Interviewer: The binder covers a patch of strands, neighbouring loops and the start of a helix on a Burkholderiaceae protein containing a surface-adhesin protein E-like domain.

The target sequence is: MNRILAIGAFLLLSSASAIASDWVQVFTNPAEAISVDTDSIARSGDNINAWTRTVLTVETDVQLGRPAKEVRTQYIADCQGRTLLVNALMFYDAQGNVLASLPPEQDAPAVVVPGTAGEFILRAVCNKG

The starting antibody Fv is: VH: QVQLVQSGAEVKKPGSSVKVSCKASGGTFSNYAIHWVRQAPGQGLEYLGYIGLIYGNTNYNEKFKGRVTITADKSTSTAYMELSSLRSEDTAVYYCARIGGVVVPYTLEYWGQGTMVTVSS VL: DVVMTQSPLSLPVTLGQPASISCRSSQSLLFLFDINYLYWFQQRPGQSPRRLIYKGSNRDSGVPDRFSGSGSGTDFTLKISRVEAEDVGVYYCMQSVQSPLTFGQGTKLEIK

Folding the sequences together gives this model.
């Protein structure tokens, strides 16, 4: 995933607004920092979809054989029912290479527990969408 | 139903190598990983490493780095673990195990029957 | 490596009484997707390990409901509400938050 089309330095950086996302950090602990792309927040029926980015403090083997540094997750949020469902996953290494793009899990939407990362994601997604 | 069937018991001399096979049947293989765990007699479980079946990539416990090699043959749905430069402390039951769902939270759901490897002179 | 510490290592229990096994990790196992990457395995005498619990508290299919897992972060517990003779064996906790996968030392459950 490329956010910068860096061919001519500052002029292209100014023009990079055409591919901009608005990553707002909503949660952090010693292991991870999670941001929501507030430009990705969109209603889908009775739910709200949003992309998140999780940057791992330490590169982590998530059973892909190469360490992951970043995970991008598309969530489906039920703001009234207070649940989150993972709809898409992308794993990246420290160099920004895609390690895997995985289909969503077949589990039911997860009830958001107060004080967890999911609560902060849900607040950000539901207050903006 | 997923089944993992391992090769038979082996007796090896110190300094040699052993290669244990793990044939998987049932389920879809291309999106899974095969893990290897061992257990010395009367001892706990010790992790060796895994092979991912999508790309054939491996990850080894650093304790065994340089001595363990994990491979797979997708056409036969079989994974292999080879341990070289064997010592008496490598005497153990060697297990293969597999994840049951999409990678990370569902690991080690299915286990093979185990392969006893005895290293003695 | 993530260190997994079980307590007790030996657990004699009277039939029909509850049993409780503690597992502590050297770092939080609460990670991606608000999941605790903590598992419990049972190994009956002479058998391969069998997964009982995944995600800290989810029972695998076919596991009796007398088994329950609880806890989050660094402290986890496996409980057996009423121990039966078939529960004899060694119980292991394991983490998958980072490689290598690591196990607790094991808790040997025996009927006294």
């Amino acid at each position: 995933m490329n956010r910068i089309l860096a061919i001519g330095a500052f002029l292209l950086l100014s023009s990079a607004s055409a591919i901009a996302s608005d990553w707002v950090q909503v949660f952090t602990n010693p292991a991870e920092a999670i941001s929501v792309d507030t430009d990705s927040i969109a209603r889908s029926g009775d739910n709200i979809n949003a992309w998140t980015r999780t940057v791992l403090t330490v590169e982590t083997d998530v059973q892909l054989g190469r360490p992951a540094k970043e995970v991008r997750t598309q969530y489906i949020a039920d703001c009234q029912g207070r649940t989150l469902l993972v709809n898409a996953l992308m794993f990246y290494d420290a160099q920004g290479n895609v390690l895997a793009s995985l289909p969503p899990e077949q589990d039911a939407p997860a009830v958001v527990v107060p004080g967890t990362a999911g609560e902060f994601i849900l607040r950000a997604v539901c207050n903006k969408g | 139903q997923v089944q993992l069937v391992q090769s038979g018991a082996e007796v090896k001399k110190p300094g040699s190598s052993v290669k244990v096979s793990c044939k998987a049947s049932g389920g879809t293989f291309s999106n899974y990983a095969i893990h290897w765990v061992r257990q010395a007699p009367g001892q706990g479980l010790e992790y060796l490493g895994y092979i991912g079946l999508i790309y054939g990539n491996t990850n080894y416990n650093e304790k065994f780095k340089g001595r363990v090699t994990i491979t797979a043959d997708k056409s036969t749905s079989t994974a292999y673990m080879e341990l070289s430069s064997l010592r008496s402390e490598d005497t153990a039951v060697y297990y293969c195990a597999r994840i049951g769902g999409v990678v990370v939270p569902y690991t080690l759901e299915y286990w093979g029957q185990g392969t006893m490897v005895t290293v003695s002179s | 490596d993530v260190v997994m510490t079980q307590s007790p290592l030996s657990l004699p229990v009277t039939l029909g009484q509850p049993a409780s096994i503690s597992c502590r990790s050297s770092q939080s196992l609460l990670f991606l997707f608000d999941i605790n990457y903590l598992y419990w395995f049972q190994q009956r005498p002479g058998q391969s390990p069998r997964r009982l619990i995944y995600k800290g508290s989810n029972r695998d299919s076919g596991v009796p409901d007398r088994f329950s897992g609880s806890g989050s972060g660094t402290d986890f517990t496996l409980k057996i509400s009423r121990v039966e003779a078939e529960d004899v064996g060694v119980y292991y906790c394991m983490q998958s938050v980072q490689s290598p996968l690591t196990f607790g030392q094991g808790t040997k459950l025996e009927i006294k």

How should I read the results?

Designer: Every structure and outcome is a computed prediction, with no experimental check. HC and LC mark the binder's heavy and light chains, and residues without either prefix belong to the target. Numbering is sequential along each chain, not by an antibody scheme.

Interviewer: What happens with HC Tyr50→Ala and LC Asp34→Ser?

Designer: HC Tyr50, in CDR-H2, lies against Gln63 and hydrogen-bonds to Asp61 and the backbone of Leu64 and Gly65. LC Asp34, in CDR-L1, hydrogen-bonds to Thr116 and the backbone of Ala117 and Gly118. The mutant scores far below the start and cannot be placed reliably. The shorter side chains probably miss these partners, though either replacement could be responsible.

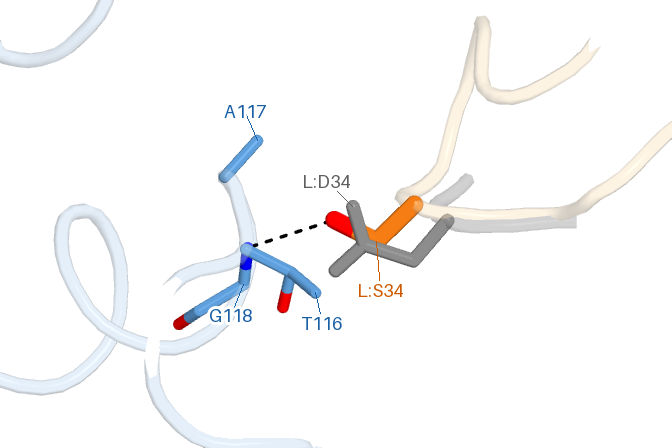
LC Asp34→Ser beside Thr116, Ala117 and Gly118, with the old side chain gray, the new one orange and target residues blue. The close-ups each come from a single predicted structure, whose polar contacts are dashed; the discussion ignores those that don't recur across predictions.

Interviewer: And HC Val103→Ile with LC Phe33→Ser?

Designer: HC Val103, in CDR-H3, grazes Val62, Gln63 and Leu102, while LC Phe33 rests on the strand residues Thr73 and Leu89. The predicted effect is strongly negative, and no dependable pose emerges. Losing the ring's hydrophobic packing is a plausible cause, but it isn't isolated.

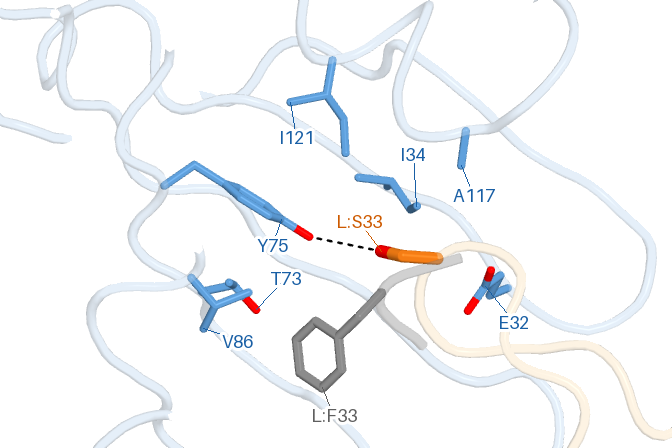
LC Phe33→Ser among target residues including Thr73, Tyr75 and Val86.

Interviewer: What about LC Phe33→Lys, LC Asp34→Ile and LC Ser99→Tyr?

Designer: The phenylalanine and aspartate hold the strands and the helix start respectively, and LC Ser99, in CDR-L3, brushes Asp61. This scores far below the start, with its placement uncertain. A charge on a hydrophobic patch or the loss of hydrogen-bond acceptors could each contribute.

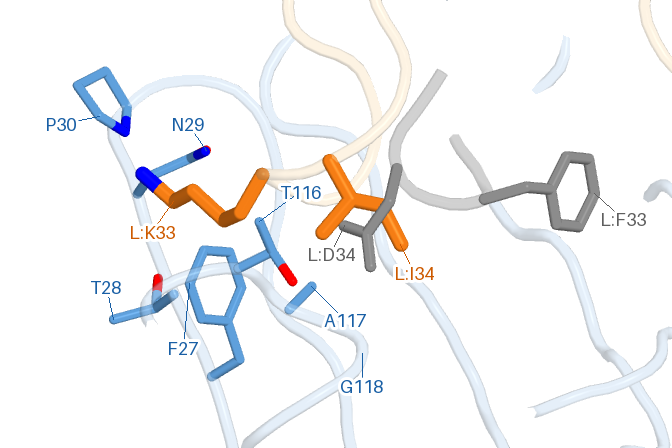
LC Asp34→Ile and LC Phe33→Lys laid onto the earlier pose, with Phe27 to Pro30 and Thr116 to Gly118.

Interviewer: What does LC Ser99→Ile do?

Designer: It replaces that serine at the edge of Asp61. The modelled interaction gets stronger, and this becomes the running best. Isoleucine packs against Asp61, and LC Tyr54 gains a hydrogen bond to Asp107. The larger side chain probably fills space that serine leaves open.

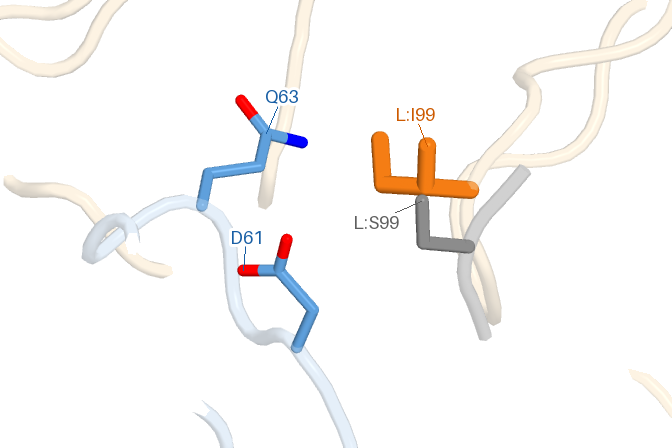
LC Ser99→Ile with Asp61 and Gln63.

Interviewer: And LC Asp34→Asn?

Designer: The aspartate bonds to Thr116, Ala117 and Gly118. Despite the similar shape, the mutant scores far below the running best. Asparagine only rests against Gly118, and new packing by LC Leu30 and LC Leu32 doesn't compensate. A helix start exposes backbone NH groups and carries partial positive charge, so I infer that a carboxylate caps it much better than a neutral amide.

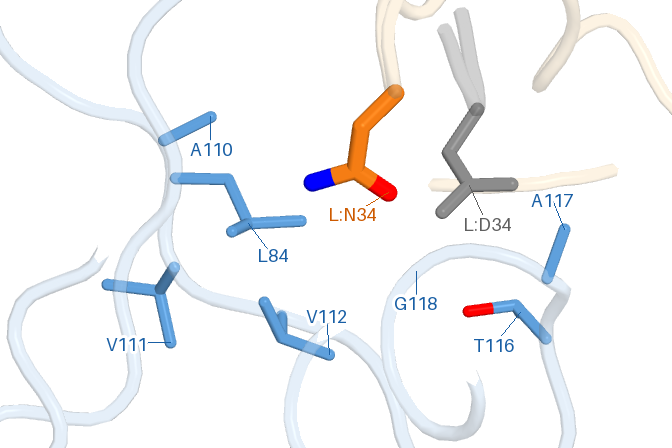
LC Asp34→Asn with target residues including Thr116, Ala117 and Gly118.

Interviewer: How does HC Tyr50→Arg fare?

Designer: The tyrosine lies across Asp61, Gln63 and Gly65, bonding to Asp61 and the Gly65 backbone. The modelled interaction gets much weaker, with no trustworthy pose. Arginine could in principle pair with Asp61, but its flexible chain probably cannot reproduce the ring's fit.

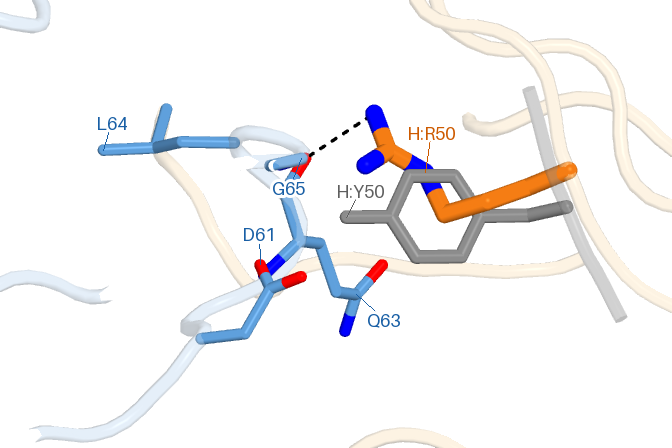
HC Tyr50→Arg with Asp61, Gln63, Leu64 and Gly65.

Interviewer: Suppose HC Tyr50→Arg comes with HC His35→Asn and LC Asn58→His?

Designer: Alongside the tyrosine's loop contacts, HC His35 in CDR-H1 hydrogen-bonds to Gln63. LC Asn58, in CDR-L2, just reaches Asp107. The predicted effect is strongly negative, and the pose is again unresolved. The added replacements don't rescue the arginine, and their own effects remain unknown.

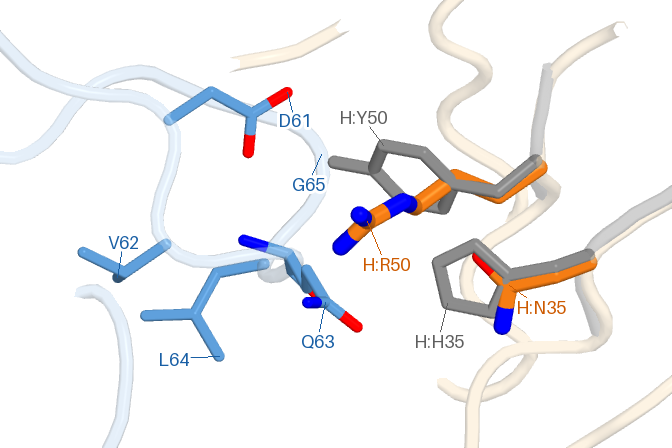
HC Tyr50→Arg and HC His35→Asn laid onto the earlier pose, with Asp61 to Gly65.

Interviewer: What about LC Lys55→His?

Designer: This CDR-L2 lysine forms salt bridges with Glu105 and Asp107. The mutant scores about level with the running best and isn't kept. Histidine makes no lasting contact, and the bonds from LC Tyr54 to Asp107 and HC Tyr50 to Gly65 disappear, while LC Leu32 meets Thr54. The salt bridges may add little, perhaps because water competes for those charges.

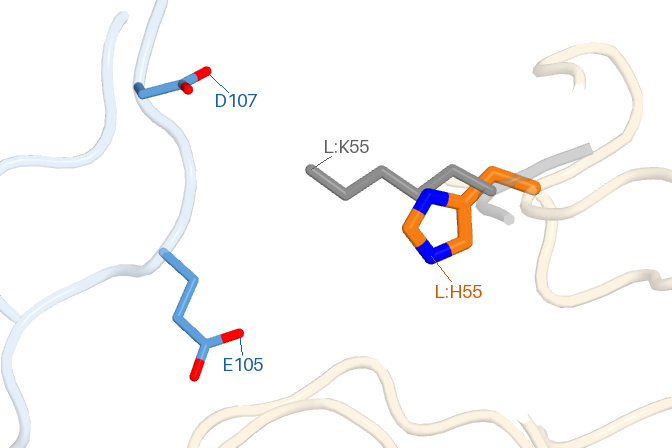
LC Lys55→His with Glu105 and Asp107.

Interviewer: In CDR-H3, what follows from HC Val102→Lys, HC Val103→Ile and HC Pro105→Leu?

Designer: HC Val102 touches Pro103, HC Val103 touches Gln63 and Leu64, and HC Pro105 has no consistent partner. The mutant scores above the running best and takes its place. HC Lys102 now lies along Pro103 and Pro104, HC Ile103 against Glu105 and HC Leu105 against Val62. Larger side chains may cover these loops better, outweighing lost bonds to Gly65 and Asp107, but no single replacement can be credited.

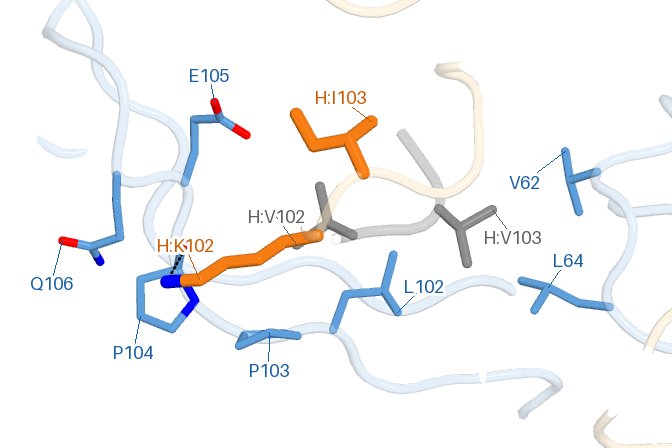
HC Val102→Lys and HC Val103→Ile with Val62, Leu64 and Leu102 to Gln106.

Interviewer: And HC Ile99→Ser with HC Tyr106→Pro?

Designer: Neither CDR-H3 residue holds a steady contact in the running best. The predicted effect is positive, so both replacements carry forward. HC Pro106 packs against Gln63, and the HC Val104 backbone gains a hydrogen bond to that glutamine. HC Ser99 has no regular partner, and LC Leu32 leaves Thr54 and Val71. Proline restricts the backbone and may hold the loop in a suitable shape.

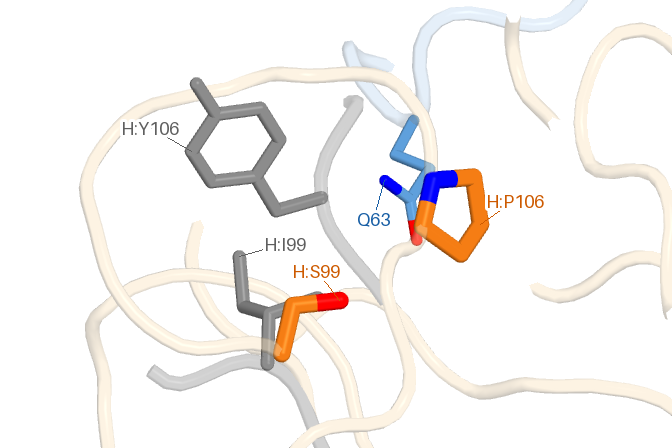
HC Tyr106→Pro and HC Ile99→Ser with Gln63, the old binder laid onto the new pose.

Interviewer: What does HC Ile103→Tyr do?

Designer: The isoleucine now only skims Glu105. The modelled interaction is essentially unchanged, so the running best stays. Tyrosine does settle against Glu105, but extra contact there appears to be worth little.

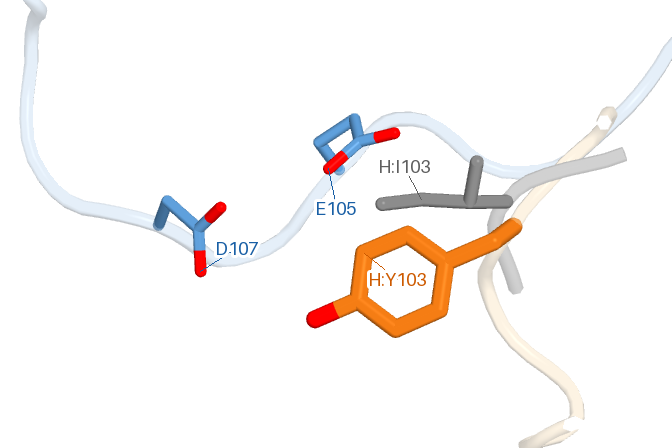
HC Ile103→Tyr with Glu105 and Asp107.

Interviewer: And HC Pro106→Tyr?

Designer: That removes the proline from Gln63 while keeping HC Ser99. The mutant scores below the running best. Tyrosine finds no stable contact, and the pose shifts: HC Tyr50 and HC Asn57 gain bonds to the target backbone, but HC Tyr55 leaves Leu64 and LC Phe31 leaves Ala31. This supports a role for proline itself, probably through packing and loop shape.

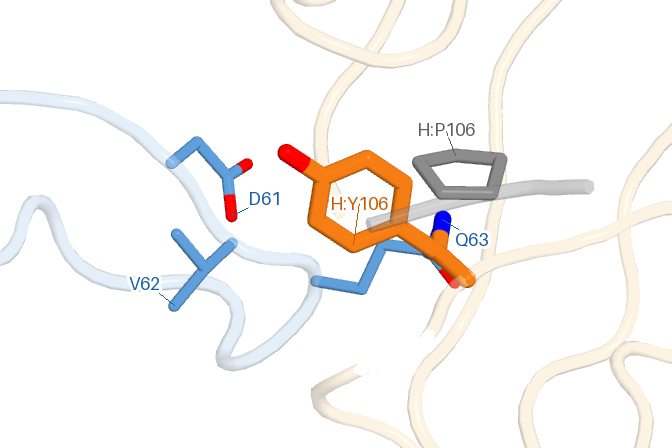
HC Pro106→Tyr with Asp61, Val62 and Gln63.

Interviewer: How about HC Tyr55→Arg, HC Asn57→Thr and LC Asp34→Tyr?

Designer: The CDR-H2 residues sit on Leu64 and Gly65 respectively, and the aspartate caps the helix. The predicted effect is large and negative. HC Arg55 bonds to the Leu64 backbone, and HC Thr57 stays on Gly65. LC Tyr34 bonds to Thr116 and the Val113 backbone, but not to the helix backbone. I suspect the lost cap, though the other replacements may contribute.

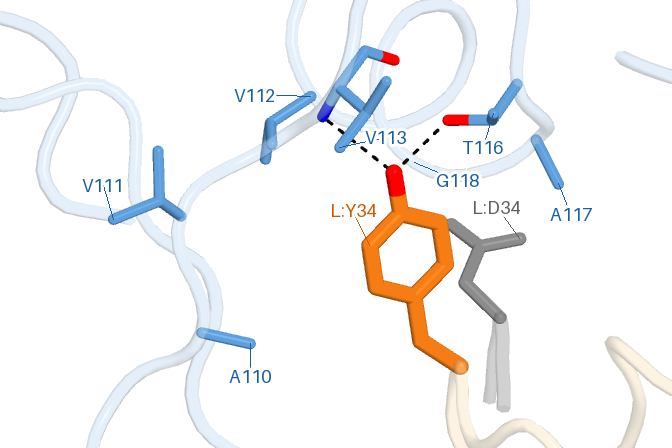
LC Asp34→Tyr with Ala110 to Val113 and Thr116 to Gly118.

Interviewer: What of HC Lys102→Pro with LC Asp34→Leu?

Designer: The lysine lightly touches Pro103, Pro104 and Glu105, and the aspartate holds the helix start. This pair scores far below the running best. HC Pro102 meets Pro103, while LC Leu34 nestles against Tyr75, Leu84 and Gly118. Hydrophobic packing seems a poor substitute for the cap, although the proline's share is unknown.

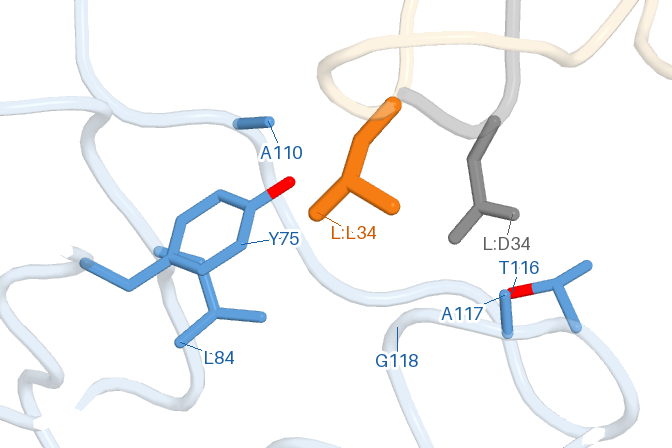
LC Asp34→Leu with target residues including Tyr75, Leu84 and Gly118.

Interviewer: And HC Val104→Pro with LC Asp34→Leu?

Designer: The valine contacts Val62 and Phe91, with its backbone bonded to Gln63, and the aspartate again supplies the cap. The modelled interaction becomes much weaker. HC Pro104 keeps the valine's contacts and adds Leu102, whereas LC Leu34 touches Leu84 and Gly118 without hydrogen bonds. The missing cap is the likelier cause.

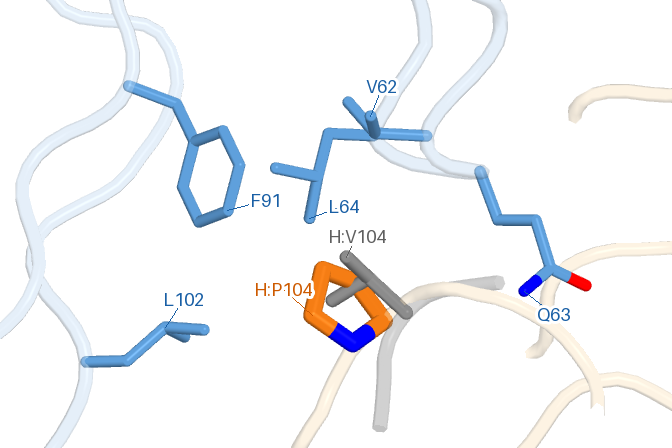
HC Val104→Pro with Val62, Gln63, Leu64, Phe91 and Leu102.

Interviewer: Which design is best overall?

Designer: The one carrying LC Ser99→Ile, HC Ile99→Ser, HC Val102→Lys, HC Val103→Ile, HC Pro105→Leu and HC Tyr106→Pro. It scores far above the start, with a confidently predicted interface.

Its sequence is: VH: QVQLVQSGAEVKKPGSSVKVSCKASGGTFSNYAIHWVRQAPGQGLEYLGYIGLIYGNTNYNEKFKGRVTITADKSTSTAYMELSSLRSEDTAVYYCARSGGKIVLPTLEYWGQGTMVTVSS VL: DVVMTQSPLSLPVTLGQPASISCRSSQSLLFLFDINYLYWFQQRPGQSPRRLIYKGSNRDSGVPDRFSGSGSGTDFTLKISRVEAEDVGVYYCMQSVQIPLTFGQGTKLEIK

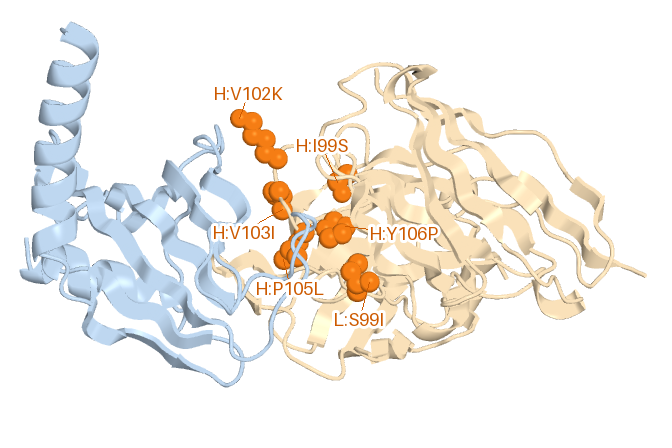
The whole final complex, with the target pale blue, the binder pale orange and side chains that differ from the start as orange spheres.

Interviewer: So what does this target want from a binder?

Designer: The predictions favor aspartate at LC 34, capping the helix at Ala117 and Gly118, and tyrosine at HC 50, lying on Asp61 and Gln63. Around that target loop, they favor isoleucine at LC 99 and proline at HC 106, with hydrogen bonds from HC His35, HC Asn59 and the HC Val104 backbone. Hydrophobic side chains cover the strands: LC Phe31 on Leu56, LC Phe33 on Thr73, Val86 and Leu89, and HC Val104 on Phe91. Contacts with Glu105 and Asp107 look more negotiable.

The predictions argue against giving up the LC 34 carboxylate, even for asparagine, and against arginine at HC 50 or tyrosine at HC 106. Alanine at HC 50 and small or charged residues at LC 33 also look unfavorable, though that evidence comes only from combined replacements.